# Designing a minibinder against a Roseobacteraceae cysteine-rich secretory protein family protein

Target sequence: MLRLLLSMALLLPSALMADKLATNELNAFRGGQGVPALSYNPKLEQAAKSHADDMVKRGFFSHTGSNGSDVGERVRKTGYNWCFVAENIAKGQNGLDAVMAAWSKSPGHRANLLSRKAKEFALYEAADRTWVMVLAAPCR

Starting binder: MEELKKFVDKLKDDEDLALDFLDLVVWELKEEGKDVKIAKEFLEKFEKAKSKEEKKKVFLEFIEWAKKNYLEKLIYLVKQINFPFKPNQ

Predicted complex (target, then binder):
């Protein structure tokens, strides 16, 4: 029992592995379209998490936060000085592959996934299958 | 109409945004089972252009082609992309 529980725990993705899996999948998609790879950024993750948790806690689904904020304001609040910012949100998709597939088939979301303006990104999933991806580039 | 003009004004001087949109239109035509040959020719011409002014001219020619041949979809894509979560000053 103890060895089985430990083995099951080792199979569960860690936060660092989840970041790696998101980065590998997005960059495989971008690479297949001839678009440069993005780096994962923890400040963008802070903005993504804050918005995903807001939507779950307050029961809404919108790019506009419960306090009226947009993604640019949320990202700037982390100390990330952006010159480009974009956001994809989703609700209900079960897993990374599902949310990436859904976004890749939606023109506006797809444009964000493949943006040449973006240099960095983050992806966060809240507990109720609420997903937020933030893509951005710093001014310098 | 006004949305399209603002969209074009934003993209015509930004090579990355223009190229992103050209790629998207090619993809959308393919998803609809339509001929992509002309759109791909614009994409290739854009990539081969050596100056910002040449790229801008190719992009504007592409937009005129899309207005004549693809207007309803062009307007739809502009609305999908031109969401206000991409703040500029």
């Amino acid at each position: 029992m103890l060895r089985l529980l430990l083995s099951m725990a080792l199979l569960l993705p860690s936060a660092l592995m989840a970041d790696k899996l998101a980065t590998n999948e997005l960059n495989a998609f971008r690479g297949g379209q001839g678009v440069p790879a993005l780096s994962y950024n923890p400040k963008l993750e802070q903005a993504a998490k804050s918005h995903a948790d807001d939507m779950v806690k307050r029961g809404f689904f919108s790019h506009t936060g419960s306090n009226g904020s947009d993604v640019g304001e949320r990202v700037r609040k982390t100390g990330y000085n952006w010159c480009f910012v974009a956001e994809n949100i989703a609700k209900g998709q079960n897993g990374l592959d599902a949310v990436m597939a859904a976004w890749s088939k939606s023109p506006g979301h797809r444009a964000n996934l493949l943006s040449r303006k973006a240099k960095e990104f983050a992806l966060y999933e809240a507990a109720d299958r609420t997903w937020v991806m933030v893509l951005a580039a710093p001014c310098r | 109409m006004e949305e399209l003009k603002k969209f074009v004004d934003k993209l015509k001087d930004d090579e990355d945004l223009a190229l992103d949109f050209l790629d998207l239109v090619v993809w959308e035509l393919k998803e609809e089972g339509k001929d992509v040959k002309i759109a791909k020719e614009f994409l290739e011409k854009f990539e081969k252009a050596k100056s910002k002014e040449e790229k801008k001219k190719v992009f504007l020619e592409f937009i005129e082609w899309a207005k004549k041949n693809y207007l309803e979809k062009l307007i739809y894509l502009v609305k999908q992309i031109n969401f206000p979560f991409k703040p500029n000053q």

Nothing here was tested at the bench: the structures and all effects on binding are a model's predictions.

## The binder's second helix and its surroundings

The first variant changes L to M at position 17, L to I at position 19 and D to H at position 20. L17 lies against target K117 and L19 against target R116, while D20 touches target S115 and holds R116 by a salt bridge and a backbone hydrogen bond. The variant scores far below the start, which remains the working design. No reliable pose emerges; losing the acid is a plausible cause, though the changes are not separated.

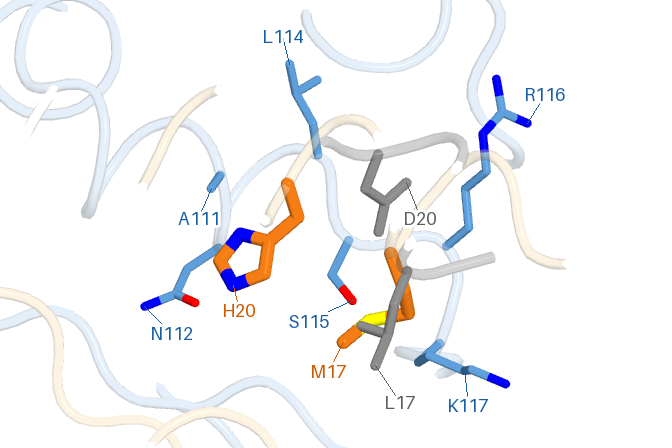
D to H at position 20 and L to M at position 17 near target S115, R116 and K117, with old side chains gray, new ones orange and target residues blue. Only one of the repeated predictions is pictured each time, with dashes for its possible hydrogen bonds; the text follows the consensus of the predictions, so the two can differ.

Next come F to Y at position 42, in the third helix, and K to F at position 86, in the C-terminal loop, neither a site of steady contact. The modelled interface improves, and both are kept. The new residues make no lasting contact either, although binder Y76 now meets target P107, so the effect may be indirect.

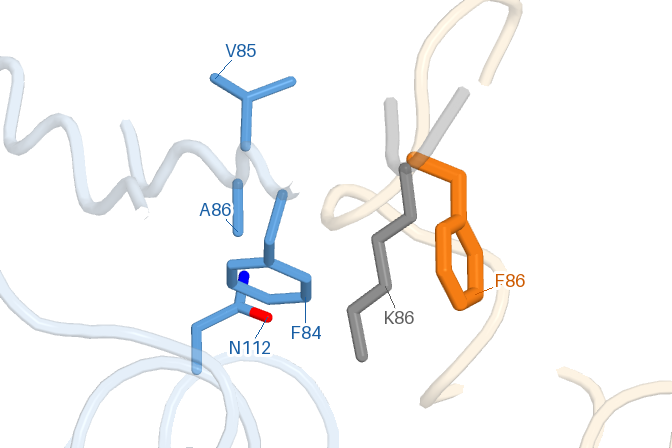
K to F at position 86 near target F84, V85 and A86.

E to L at position 28 replaces a second-helix residue that only grazes target P107. This is predicted to improve binding and joins the working design. L28 has no steady partner, but the pose shifts and binder L24 reaches target R110, which may account for the gain.

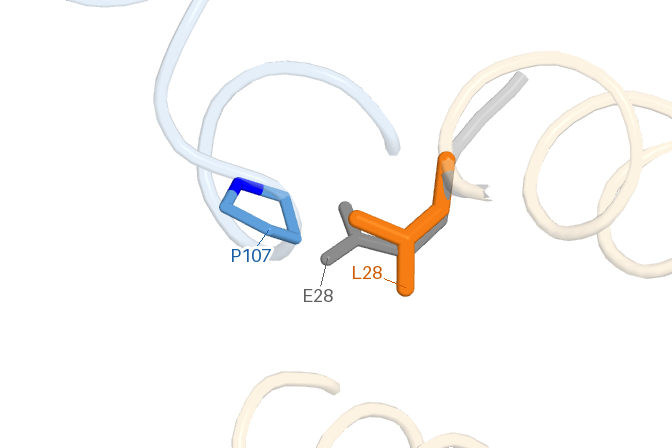
E to L at position 28 beside target P107.

Another variant combines D to Y at position 20, Q to S at position 80 and P to F at position 84. D20 pairs with target R116, Q80 rests on target P107, and P84 on target F84. By the model, the result is much less likely to bind, and it is discarded. It has no dependable pose, and the missing acid is again only one suspect.

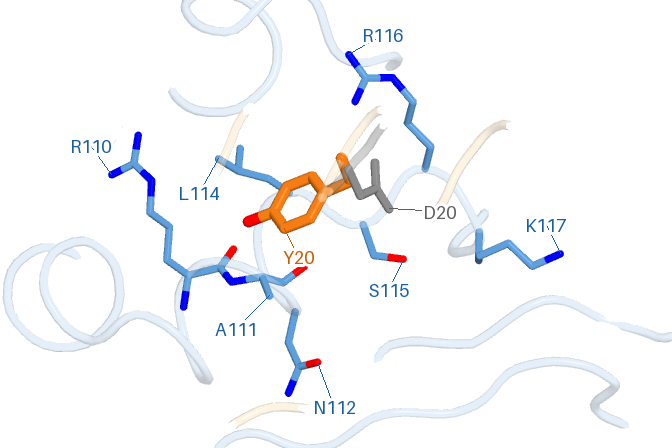
D to Y at position 20, overlaid on the earlier pose, near target S115, R116 and K117.

D to P at position 14 alters a loop residue that touches target K117 and forms a salt bridge with it. The modelled interface deteriorates sharply, so D14 stays. The binder cannot be placed with confidence, perhaps because proline removes the charge and constrains the backbone.

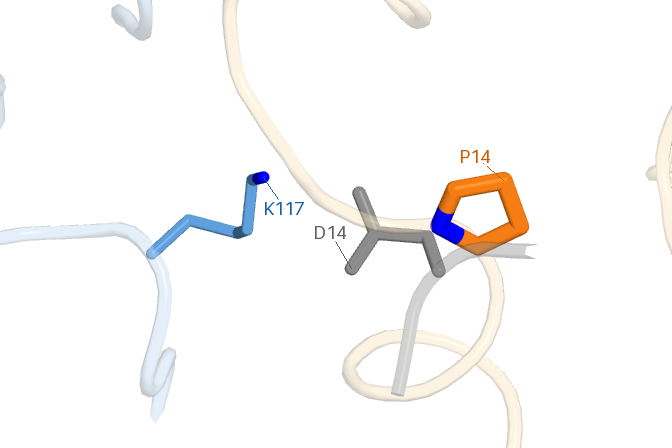
D to P at position 14, overlaid on the earlier pose, beside target K117.

## The target's 107–117 stretch and neighbouring strands

The next changes are L to I at position 24, V to I at position 26 and P to G at position 84. L24 contacts target R110, V26 has no steady partner, and P84 lies on target F84. The variant scores above the working design and replaces it. I24 touches both R110 and A111 of the target, and binder I81 also gains A111. I26 stays out of contact, while G84 brushes target F84, V85, A86 and N112. Closer nonpolar packing and a more flexible loop may both contribute.

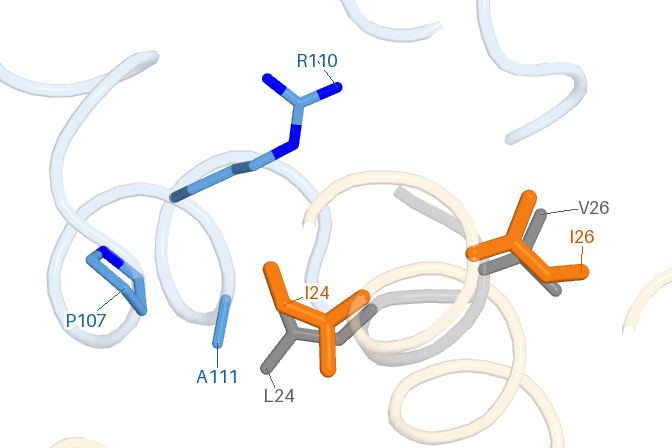
L to I at position 24 and V to I at position 26, with target P107, R110 and A111.

D to E at position 20 is paired with F to L at position 85. D20 still bridges to target R116; F85 now sits against target V71 and V85, sharing a backbone hydrogen bond with V85. The pair is predicted to impair binding and is dropped. E20 keeps its hydrogen bond but loses the salt bridge, possibly through its extra length, although binder D16 gains one with target K117. L85 retains its V85 contacts and trades target V71 for W82.

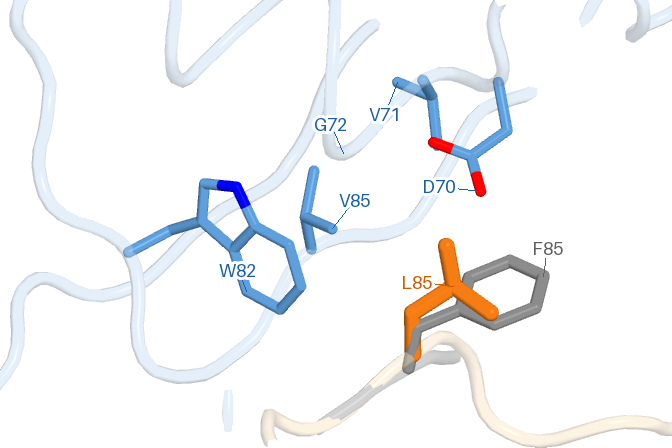
F to L at position 85 among target V71, W82 and V85.

One variant brings together D to P at position 20, E to Q at position 31 and P to E at position 87. Besides the partner of target R116, it replaces E31, which has no steady contact, and P87, which lies on target W82 and C83. It scores far below the working design and is set aside. No convincing pose is found; proline may distort the helix as well as removing its acid.

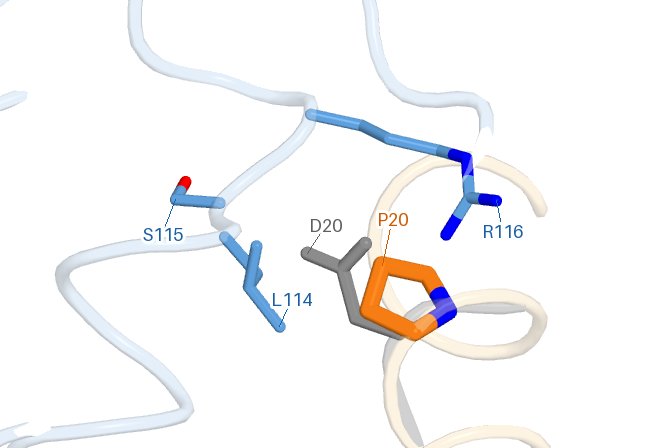
D to P at position 20, overlaid on the earlier pose, near target L114, S115 and R116.

I to E at position 24 and W to D at position 27 affect adjacent helical turns, where I24 touches target R110 and A111, and W27 covers target K105, P107 and R110. The model finds this variant far less likely to bind, and neither change is retained. It yields no trustworthy pose. Despite its basic residues, this patch seems to favor packing against proline and the carbon chains of lysine and arginine.

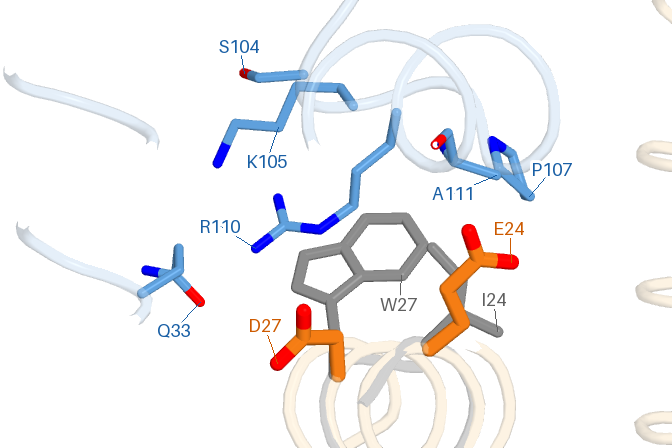
I to E at position 24 and W to D at position 27, overlaid on the earlier pose, near target K105, P107, R110 and A111.

D to Q at position 16 comes with I to K at position 24. D16 lies against target R116 and K117, and I24 against R110 and A111. Predicted binding is severely impaired, leaving the working design unchanged. The pose is again uncertain. Both changes make the binder more positive opposite basic residues, which may cause repulsion.

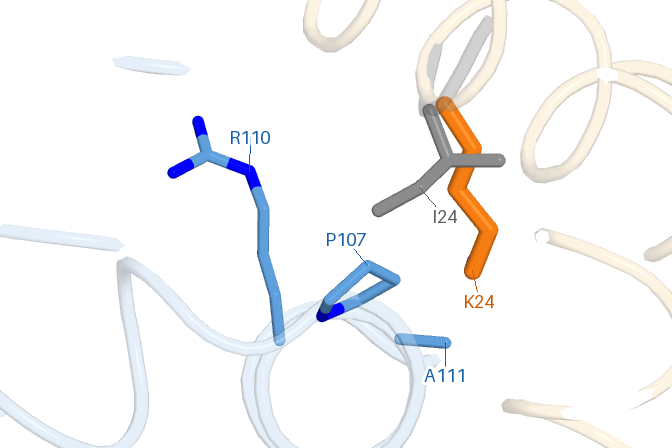
I to K at position 24, overlaid on the earlier pose, near target P107, R110 and A111.

L to Q at position 19 and I to W at position 81 replace residues touching target R116, and target P107 and A111, respectively. The modelled interface deteriorates, and the pair is rejected. Q19 still meets R116, and W81 contacts target G108 and A111 and hydrogen-bonds to N112. Binder I24 and Q80 gain target P107, with Q80 also bonding to target S106. However, F85 loses its hold on target V71 and V85, suggesting that the bulky tryptophan displaces the loop.

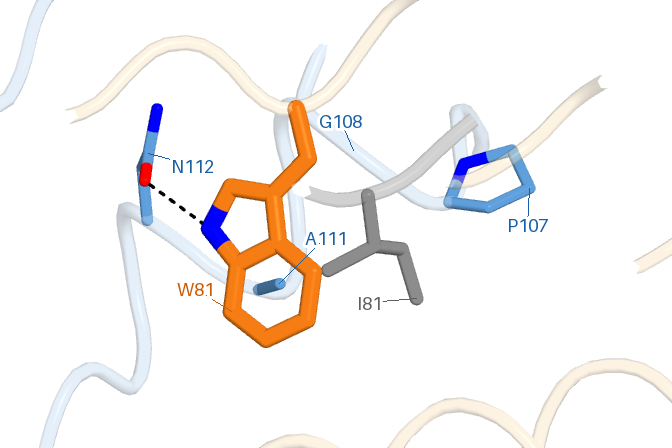
I to W at position 81 among target P107, G108, A111 and N112.

The following variant has W to Y at position 27 and I to L at position 81. W27 spans target K105, P107 and R110, while I81 meets P107 and A111. It scores below the working design and is not adopted. Y27 keeps only R110, L81 makes merely glancing contacts, and binder L77 leaves P107. Although F85 gains target W82, thinner coverage of P107 probably outweighs this.

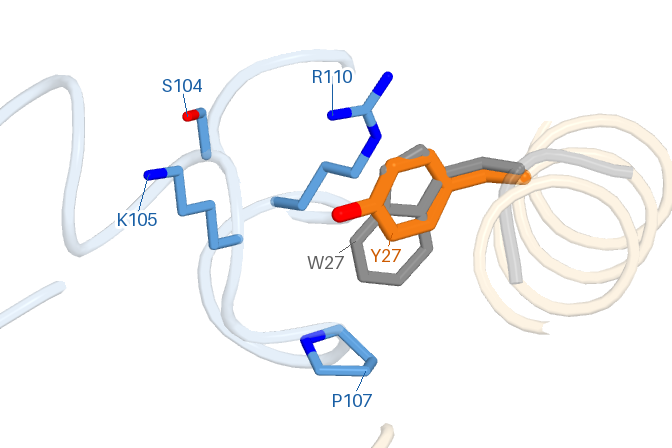
W to Y at position 27 near target K105, P107 and R110.

## The binder's C-terminal loop

F to Y at position 85 adds a hydroxyl to the ring lying on target V71 and V85. The variant scores about level with the working design, which keeps F85. Y85 preserves those contacts and the backbone hydrogen bond, and adds target W82 without evident benefit.

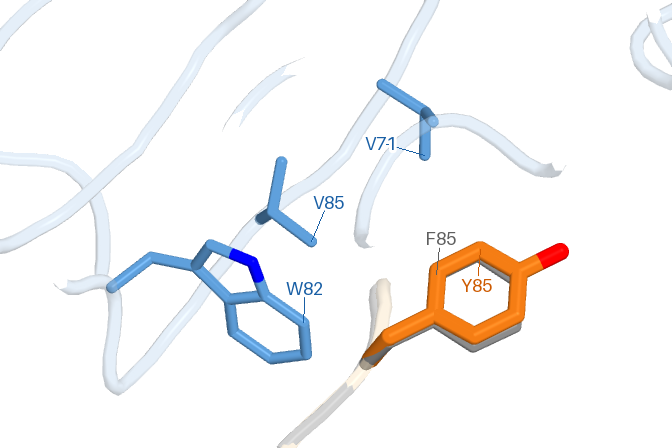
F to Y at position 85 among target V71, W82 and V85.

G to S at position 84 puts a side chain where the loop skims target F84, V85, A86 and N112. The change is predicted to impair binding, so glycine remains. S84 only grazes V85, and binder F85 loses its packing and backbone hydrogen bond. Glycine's small size or flexibility may let its neighbour settle against the strand.

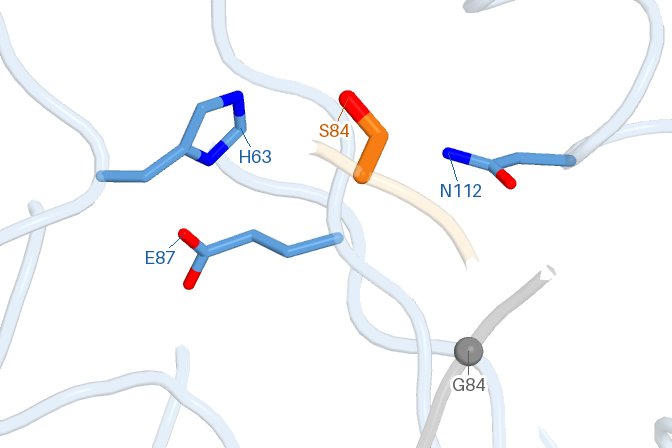
G to S at position 84, with the old binder overlaid on the new pose, near target H63, E87 and N112.

F to H at position 85 places a smaller, polar ring at the contact with target V71 and V85. Predicted binding is essentially unchanged, and F85 stays. H85 exchanges V71 for target W82 but keeps V85 and the hydrogen bond. Since L85 did likewise, the earlier decline may owe more to E20, although leucine was never tried alone.

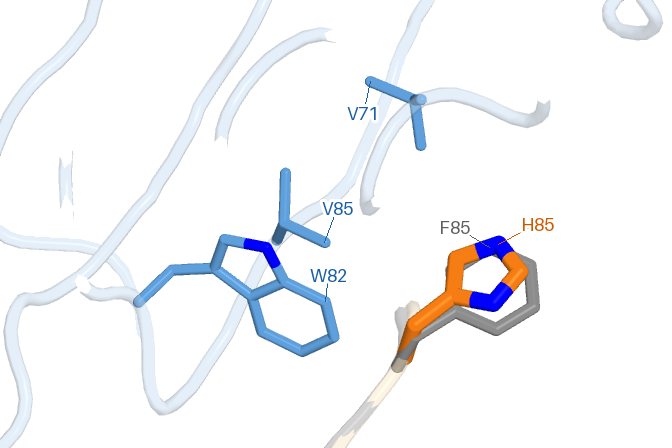
F to H at position 85 among target V71, W82 and V85.

## The contacts with target R116 and K117

D to Y at position 23 replaces the helix's other salt-bridge partner for target R116. The variant scores far below the working design and is abandoned. Y23 packs against R116, but the pose shifts: I24 gains target P107 while F85 loses target V71 and V85. The charge pair apparently helps align the whole binder.

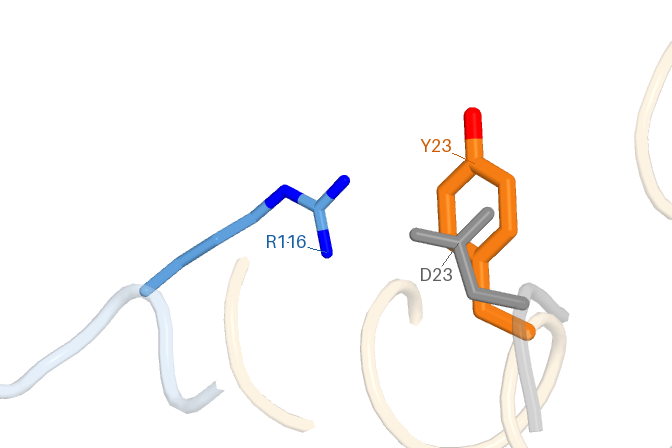
D to Y at position 23 beside target R116.

D to M at position 14 puts a flexible, neutral side chain in place of the partner of target K117. By the model, binding becomes much less likely, and D14 is retained. As with proline, no reliable pose appears, pointing to the lost aspartate as the shared cause.

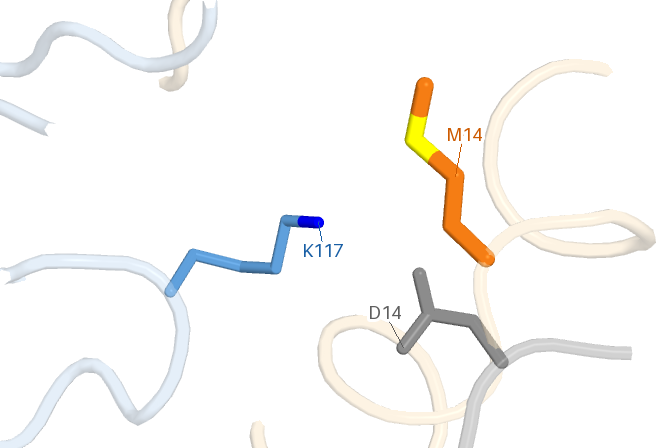
D to M at position 14 beside target K117.

## What the target favors

The best design carries I24, I26, L28, Y42, G84 and F86. It scores far above the start and has a confidently modelled interface, in which F86 now touches target F84 and K117.

Final binder: MEELKKFVDKLKDDEDLALDFLDIVIWLLKEEGKDVKIAKEYLEKFEKAKSKEEKKKVFLEFIEWAKKNYLEKLIYLVKQINFGFFPNQ

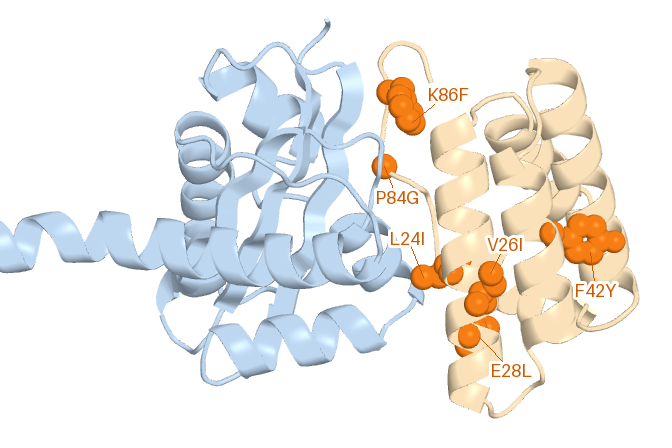
The final complex, with the target pale blue, the binder pale orange and side chains that differ from the start as orange spheres.

The predictions favor aspartates at binder positions 14, 20 and 23, facing target K117 and R116. Single changes support this at 14 and 23; at 20 the evidence comes from combined changes. Around target P107, R110 and A111, they favor nonpolar packing from I24, W27 and I81, supported by Y76 and L77. Along the target's strand, they favor glycine at 84 and a backbone hydrogen bond from position 85, where F, Y and H perform alike.

They argue against removing the aspartates, placing charges at 24 or 27, shrinking W27, enlarging I81 or giving position 84 a side chain, though the warnings at 24, 27 and 81 rest on paired changes.